Biochemist: The target is UPF0102 protein FHS30_002326 from Simiduia: MGAKRGDEAEALAEAYLCQQGLTVLTRNFRVRGGEIDLVMDHQGTTVFVEVRLRANRRFASPLESVTASKQQKLQHAAQHYLAQFTQRQHTPCRFDVIAFADLAQQPEWLQAAFN

The starting binder is a nanobody: QVQLVESGGGLVQAGGSLRLSCAASGRNARALDMGWFRQAPGKEREIVGAITPFGDKTYYADSVRGRVTISRDYAQNTVYLQMNSLKPEDTAVYYCAASKKPPSPLSVRPEDYDYWGQGTQVTVSS

This is the structural model for those sequences.
């Protein structure tokens, strides 16, 4: 998600999750070999968020749009995040997916979508 | 840098209807909570209503509850205030506002809003 619509999707995902009680820790965390759209706190849990915009509707579910290769890159980046932000190393973490079929509509929120 | 431009104000007879529009522009303006405020002569600026980016939550002041509806149009990046059954006491300058402050509940205080339009006059005559 690197275009103007990708930036908007991430901003809308952040706004949605904040209304659900999460707070932003880091935006667009990048390392060699991976990146995380949003890192958020949910009641002490570190939540690594992948934001998807499915304009083409190629996948039957939001989870299918996050390929095994992408999951591995997210997991790689999350390991780096925890190594860099050591205050989070001993707290729970999870991977969530926010998927928009249409930016005008509320996204689908898959909590703990993968490990 | 968010810019807000109100339109749709004017003179209307009591009992009539009016729709105000607020065109928003700027980086990520669509992701902001939006509010409508009004200020009558000699009075403080007061909330009329507010709406979340997806329209899933709204707030309406008691003085207008049941007579106004706030909505958003993603394609036009515009927020609307539909006002019905207008009364002379609804006469005021109406302002559109946007807040960078996430989150719930929607804020009703003017100081929580970061961006403001220039205002549009609504005058309700008998």
């Amino acid at each position: 998600m690197g275009a103007k619509r990708g930036d908007e999707a991430e901003a809308l995902a952040e706004a949605y999750l904040c209304q659900q009680g999460l707070t932003v820790l880091t935006r667009n965390f990048r390392v060699r070999g991976g990146e995380i759209d949003l890192v958020m706190d949910h009641q002490g849990t570190t939540v690594f968020v992948e934001v998807r915009l499915r304009a083409n509707r190629r996948f039957a579910s939001p989870l299918e749009s996050v390929t095994a290769s992408k999951q591995q890159k997210l997991q790689h980046a999350a390991q780096h995040y925890l190594a860099q932000f050591t205050q989070r190393q001993h707290t729970p973490c999870r991977f969530d997916v926010i998927a928009f079929a249409d930016l005008a509509q509320q996204p689908e929120w898959l909590q703990a979508a993968f490990n | 840098q968010v810019q807000l431009v109100e339109s749709g104000g004017g003179l209307v007879q009591a009992g009539g209807s009016l729709r105000l529009s607020c065109a928003a522009s700027g980086r990520n303006a669509r992701a902001l909570d939006m509010g409508w405020f009004r200020q009558a002569p000699g009075k403080e600026r007061e909330i009329v209503g507010a709406i979340t980016p997806f329209g899933d939550k709204t707030y309406y002041a008691d003085s207008v509850r049941g007579r106004v509806t706030i909505s958003r149009d993603y394609a036009q990046n515009t927020v609307y205030l539909q006002m019905n059954s207008l009364k002379p006491e609804d006469t005021a300058v109406y302002y559109c506002a946007a807040s960078k402050k996430p989150p719930s509940p929607l804020s009703v205080r003017p100081e929580d809003y970061d961006y403001w339009g220039q205002g549009t006059q609504v005058t309700v005559s008998s």

Where does it sit?

Structural biologist: On the target's helical stretch from D7 to Q19, plus its strand residue F100 and loop L103 to P107. All structures and outcomes here are computed, not measured. Numbering runs sequentially along each chain, not by an antibody scheme.

Biochemist: Binder F54, in CDR2, rests against target L12, Y16, F100 and Q105 to P107. Is F54W a predicted improvement or regression?

Structural biologist: A large improvement, so this mutant becomes the parent. W54 keeps those contacts, adds target A104 and hydrogen-bonds to the target's L103 backbone. The larger indole probably fills this partly hydrophobic site better, and offers an NH that phenylalanine lacks.

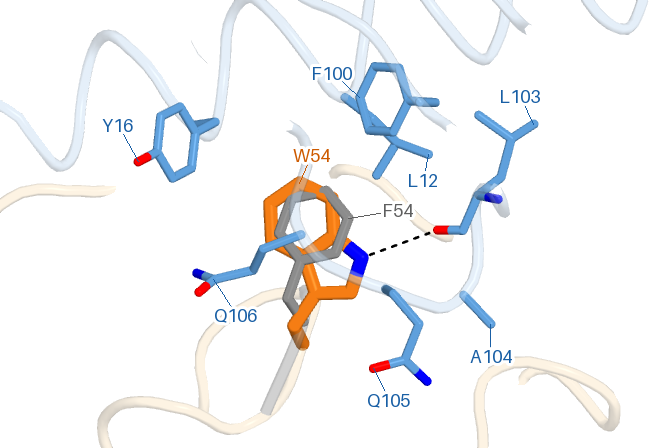
F54W near target L12, Y16, F100 and L103, with the old side chain gray, the new orange and target residues blue. In every panel, a dashed line is a polar contact in that particular model; some don't hold up in repeat predictions, and the text doesn't count them.

Biochemist: In CDR1, N28 touches target A11. In CDR3, P102 meets target C18, P103 meets A15, C18 and Q19, and S104 meets Q19. Assuming N28H/P102K/P103G/S104K, is binding predicted to drop?

Structural biologist: No, to rise, making this the parent. H28 hydrogen-bonds to target D7, K102 forms a salt bridge with E14, and G103's backbone bonds to Q19. These polar pairings may outweigh binder R30's lost bridge to target E8, though no swap is isolated.

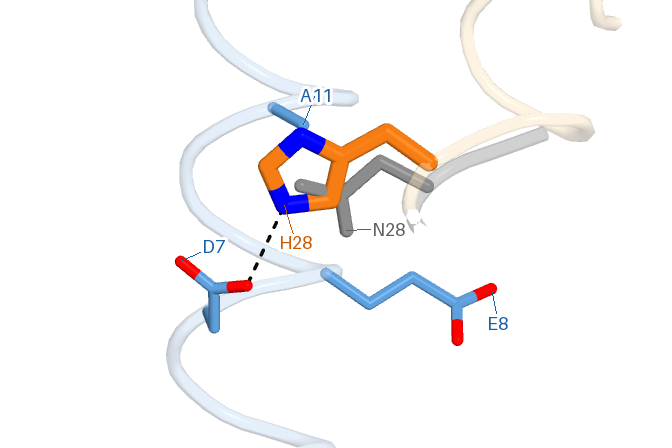
N28H beside target D7, E8 and A11.

Biochemist: H28L/W54F/G103L/K104A replaces the partners of target D7, the loop backbone and Q19, plus K104, which grazes C18 and Q19. Is it expected to attach better?

Structural biologist: No, less well. L28 and F54 still make contact, but their positions lose the hydrogen bonds to D7 and the loop, a plausible cause.

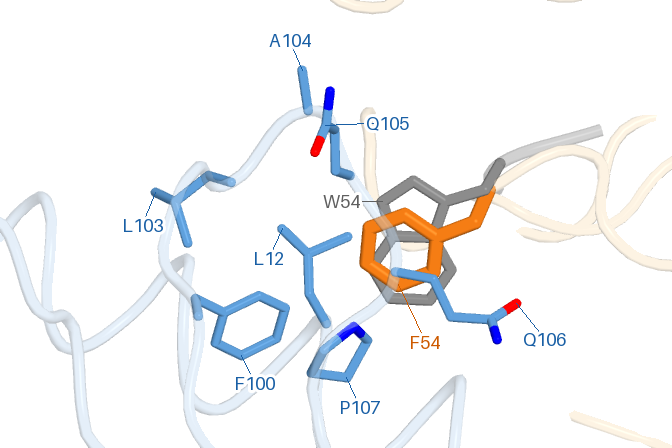
W54F among target L12, F100 and L103 to P107.

Biochemist: H28L/W54F/G55A/K102P changes the partners of target D7, the loop and E14, plus G55, which has no steady contact. Predicted improvement or regression?

Structural biologist: A large regression, with no reliable placement on the target. Removing three polar anchors together may be too much.

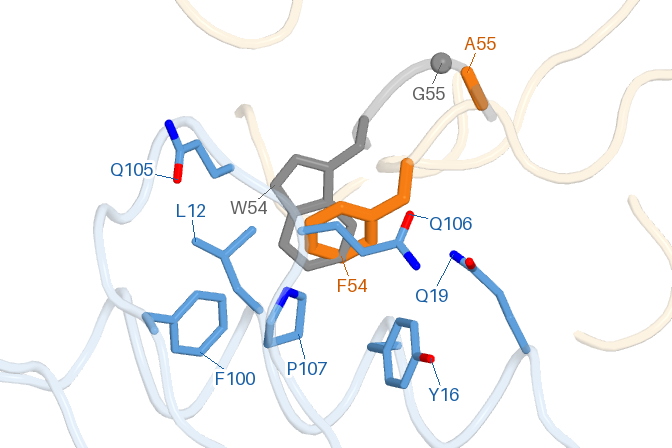
W54F/G55A near target L12, Y16, Q19 and F100.

Biochemist: Binder H28 bonds to target D7, A31 lies against A11 and L12, and T52 and G103 meet Q19. Given H28W/A31G/T52S/G103R, does predicted binding fall?

Structural biologist: Yes, sharply. The binding geometry is uncertain, so contacts cannot say which swap matters.

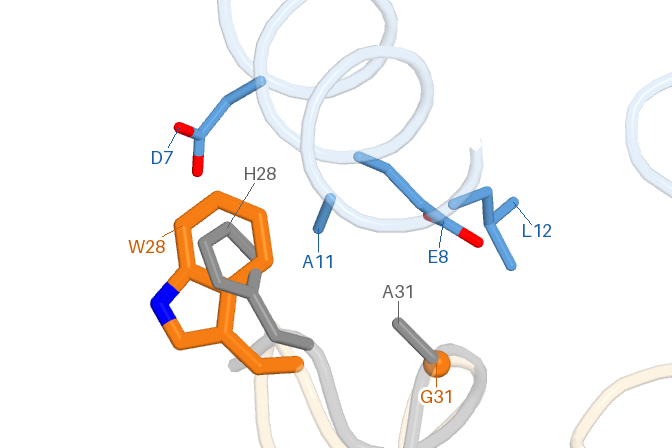
H28W/A31G laid onto the parent's pose, near target D7, E8, A11 and L12.

Biochemist: H28T/W54F/G103S/K104S again alters the residues facing target D7, the loop, C18 and Q19. Should it attach better?

Structural biologist: No, predicted attachment is far weaker. T28 loses steady contact, F54 makes no loop hydrogen bonds, and S103 only brushes target C18. Binder D56 and Y74 also lose bonds to target Q106 and E8. New bonds from binder R30 and K57 apparently cannot compensate.

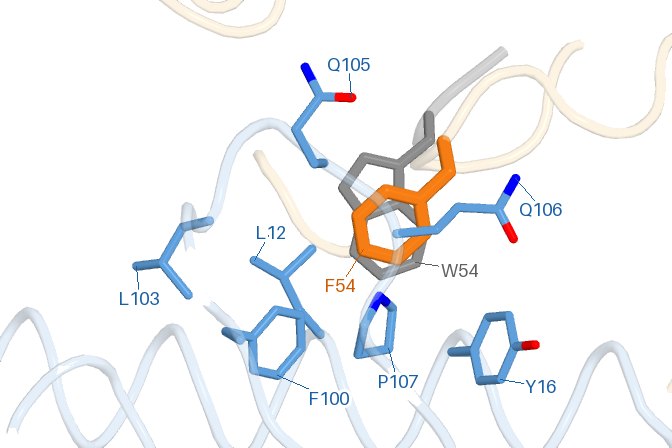
W54F with target L12, Y16, F100 and Q105 to P107.

Biochemist: V108, in CDR3, has no steady target contact. Is V108I a predicted gain or loss?

Structural biologist: Neither; it performs on par, and the parent stays. I108 also lacks a partner, so its extra carbon probably matters little.

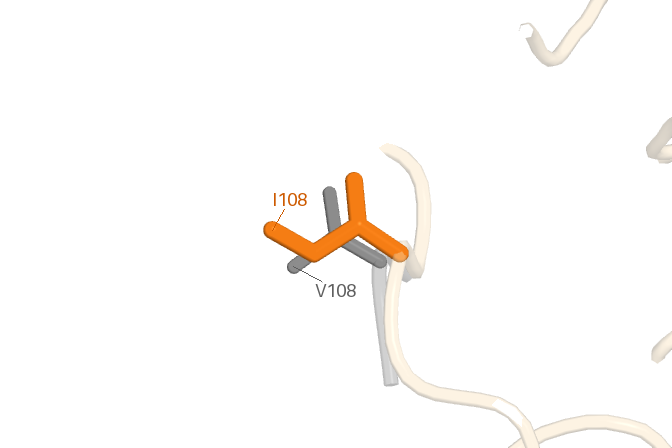
V108I, with no target residue close enough to draw.

Biochemist: Binder R30 grazes target E8 and L12, A31 meets A11 and L12, and T52 and G103 meet Q19. Suppose R30V/A31S/T52I/G103N. Is binding predicted to drop?

Structural biologist: Yes, steeply, and no dependable complex emerges. Serine might suit the nonpolar A11 and L12 patch poorly, but that is conjecture.

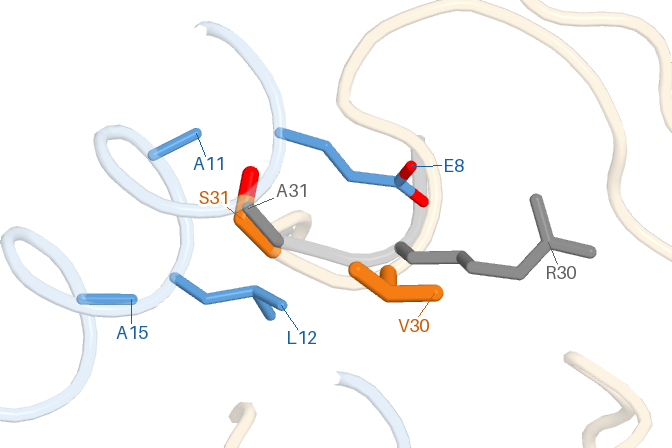
R30V/A31S near target E8, A11, L12 and A15.

Biochemist: R30K/A31G/K102N/G103D changes that same CDR1 pair and the partners of target E14 and Q19. Does modelled attachment improve?

Structural biologist: No, it is much poorer, with no trustworthy pose. Removing a positive charge and adding a negative one near acidic E14 could contribute.

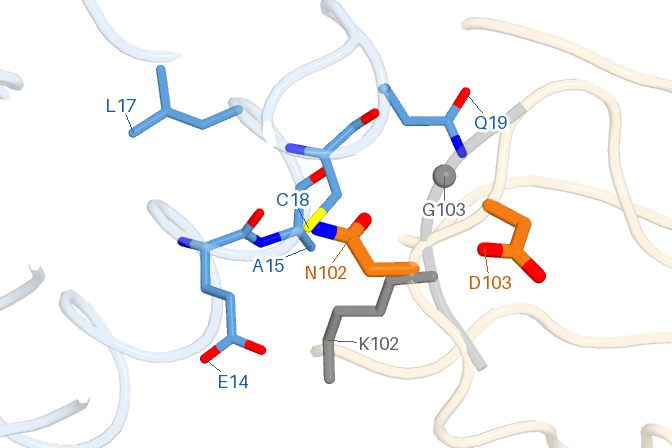
K102N/G103D laid onto the parent's pose, near target E14, C18 and Q19.

Biochemist: Binder K102 bridges to target E14 and touches C18, but lies near the target's positively charged R27. Is K102I alone an improvement or a regression?

Structural biologist: A predicted regression. I102 keeps only the C18 contact, suggesting that pairing with E14 is worth more than relieving the repulsion.

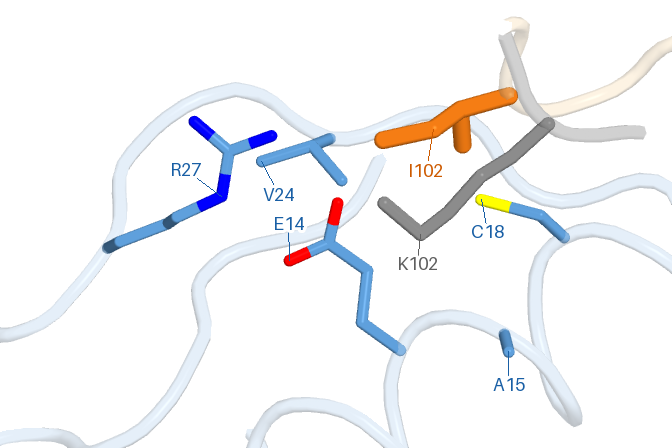
K102I beside target E14, C18 and R27.

Biochemist: Take R30F/K102R/G103K/K104R, at positions touching target E8, L12, E14, C18 and Q19. Is binding expected to fall?

Structural biologist: Yes, greatly. Three consecutive positive side chains might disturb CDR3, but without a credible pose the cause stays open.

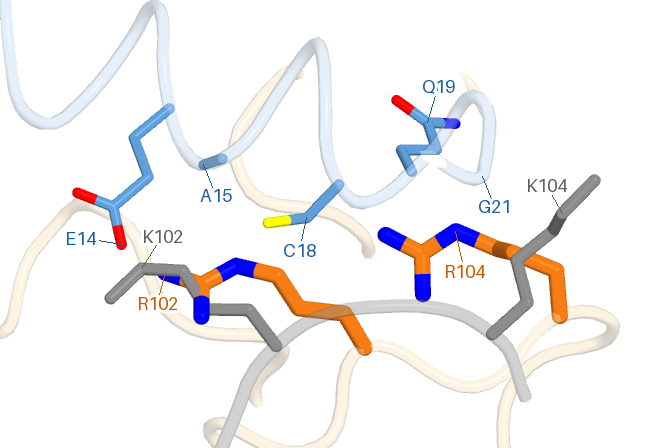
K102R/K104R near target E14, C18 and Q19.

Biochemist: R30N/K102R/G103N/K104R replaces those same four contact residues. Is it predicted to attach better than the parent?

Structural biologist: No, far less well. Yet N30 hydrogen-bonds to target E8, R102 bridges to E14 and R104 touches Q19. Losing G103's backbone bond to Q19 may matter, but the contacts hardly explain so large a fall.

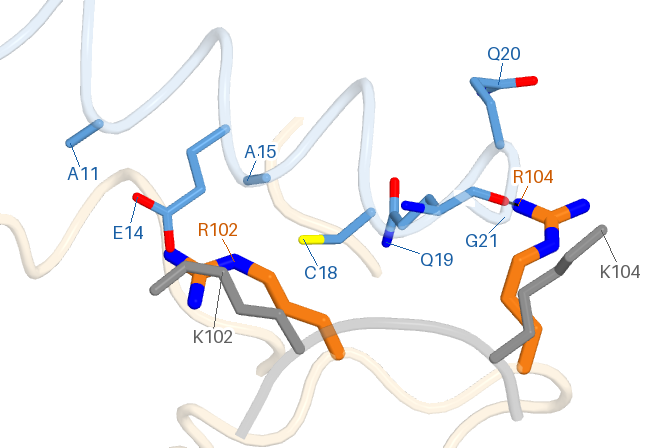
K102R/K104R with target E14, A15, C18 and Q19.

Biochemist: Binder H28 and D56 hydrogen-bond to target D7 and Q106 respectively, while R30 skims E8 and L12, and P53 skims L12 and A15. Is H28Y/R30K/P53I/D56G a predicted advance or setback?

Structural biologist: A major setback, with no convincing placement. Losing proline and gaining glycine might loosen CDR2 around W54.

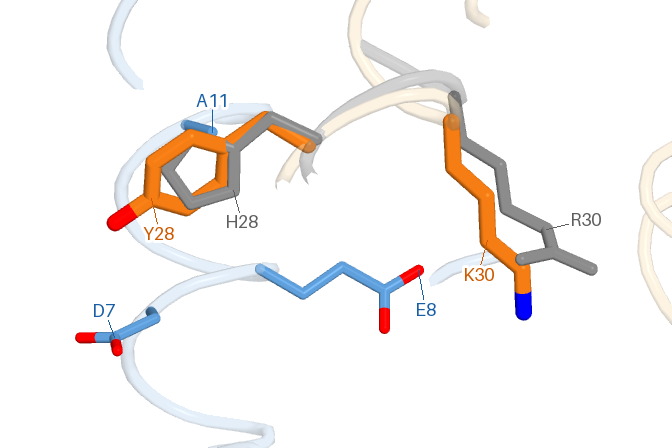
H28Y/R30K near target D7, E8 and A11.

Biochemist: Binder R30 lightly touches target E8 and L12, D33 grazes Q19, and K102 and G103 engage E14 and Q19. With R30F/D33L/K102L/G103L, does predicted binding drop?

Structural biologist: Yes, heavily, and the pose is unresolved. These hydrophobic side chains probably suit the acidic and polar partners poorly.

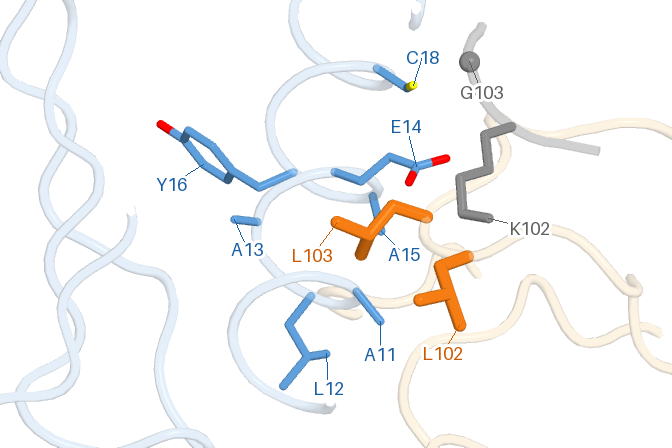
K102L/G103L laid onto the parent's pose, near target E14, A15 and C18.

Biochemist: Binder A31 sits against target A11 and L12, while R30 brushes E8 and L12, and K57 and K104 brush Q19. Should R30K/A31M/K57G/K104T attach better?

Structural biologist: No, it is predicted to attach far more weakly, with no settled geometry. Methionine may be too bulky where alanine meets the helix.

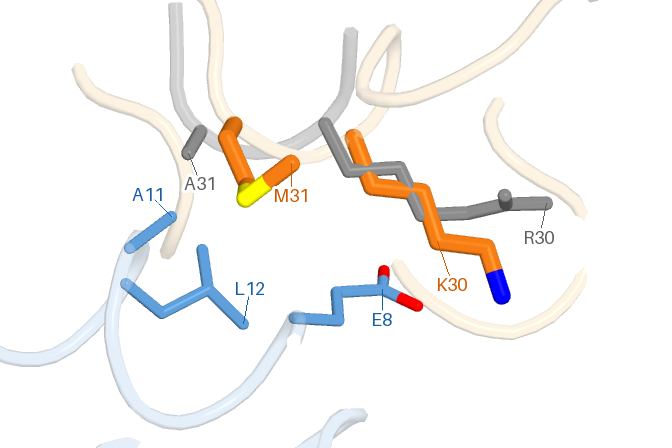
R30K/A31M beside target E8, A11 and L12.

Biochemist: In CDR3, S99, K101 and P105 lack steady contacts, while K102 meets target E14 and C18. Is S99G/K101T/K102R/P105E an improvement or a regression?

Structural biologist: A predicted improvement, and it is carried forward. T101 now lies against target A15, C18 and Q19, while G99, R102 and E105 make no steady contact. Binder D56 gains a hydrogen bond to target Q19, though binder K100 nears the like-charged target R27. CDR3 seems to trade its salt bridge for compact packing, but no single swap can take the credit.

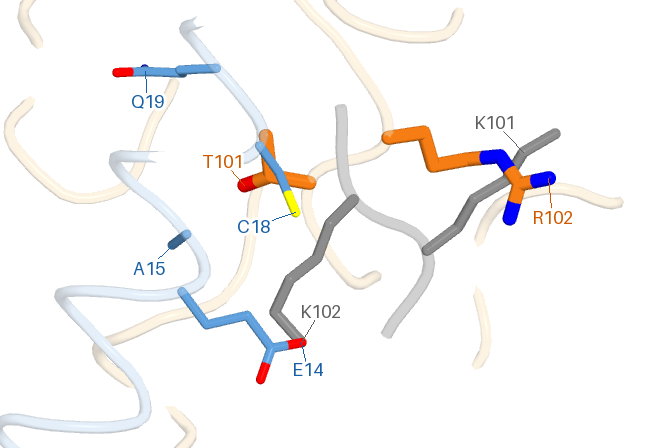
K101T/K102R near target E14, A15, C18 and Q19.

Biochemist: Which design is best overall?

Structural biologist: That last mutant, N28H/F54W/S99G/K101T/P102R/P103G/S104K/P105E relative to the start, with a confident modelled interface and far better predicted binding: QVQLVESGGGLVQAGGSLRLSCAASGRHARALDMGWFRQAPGKEREIVGAITPWGDKTYYADSVRGRVTISRDYAQNTVYLQMNSLKPEDTAVYYCAAGKTRGKELSVRPEDYDYWGQGTQVTVSS

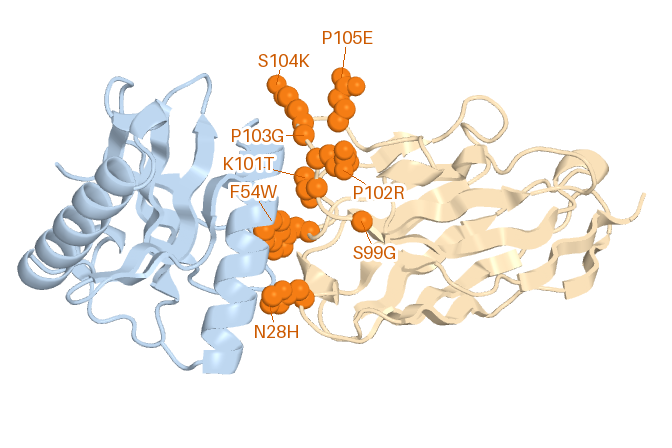
The final complex, target pale blue and binder pale orange, with side chains that differ from the start as orange spheres.

Biochemist: What does this target want from a binder?

Structural biologist: The predictions most clearly favor tryptophan at binder position 54, contacting target L12, Y16 and F100 while bonding to the loop backbone. They also favor polar partners for polar groups: binder R27 and H28 for target D7, framework Y74 for E8, and D56 for Q19 and Q106. Small side chains seem to suit the helix face, with binder A31 on A11 and L12, and T101 on A15, C18 and Q19.

They argue against phenylalanine at 54, and against giving up the E14 bridge without compensating contacts. Every mutant replacing binder H28, R30, A31 or G103 also fares worse, though always alongside other swaps, so those warnings are less certain.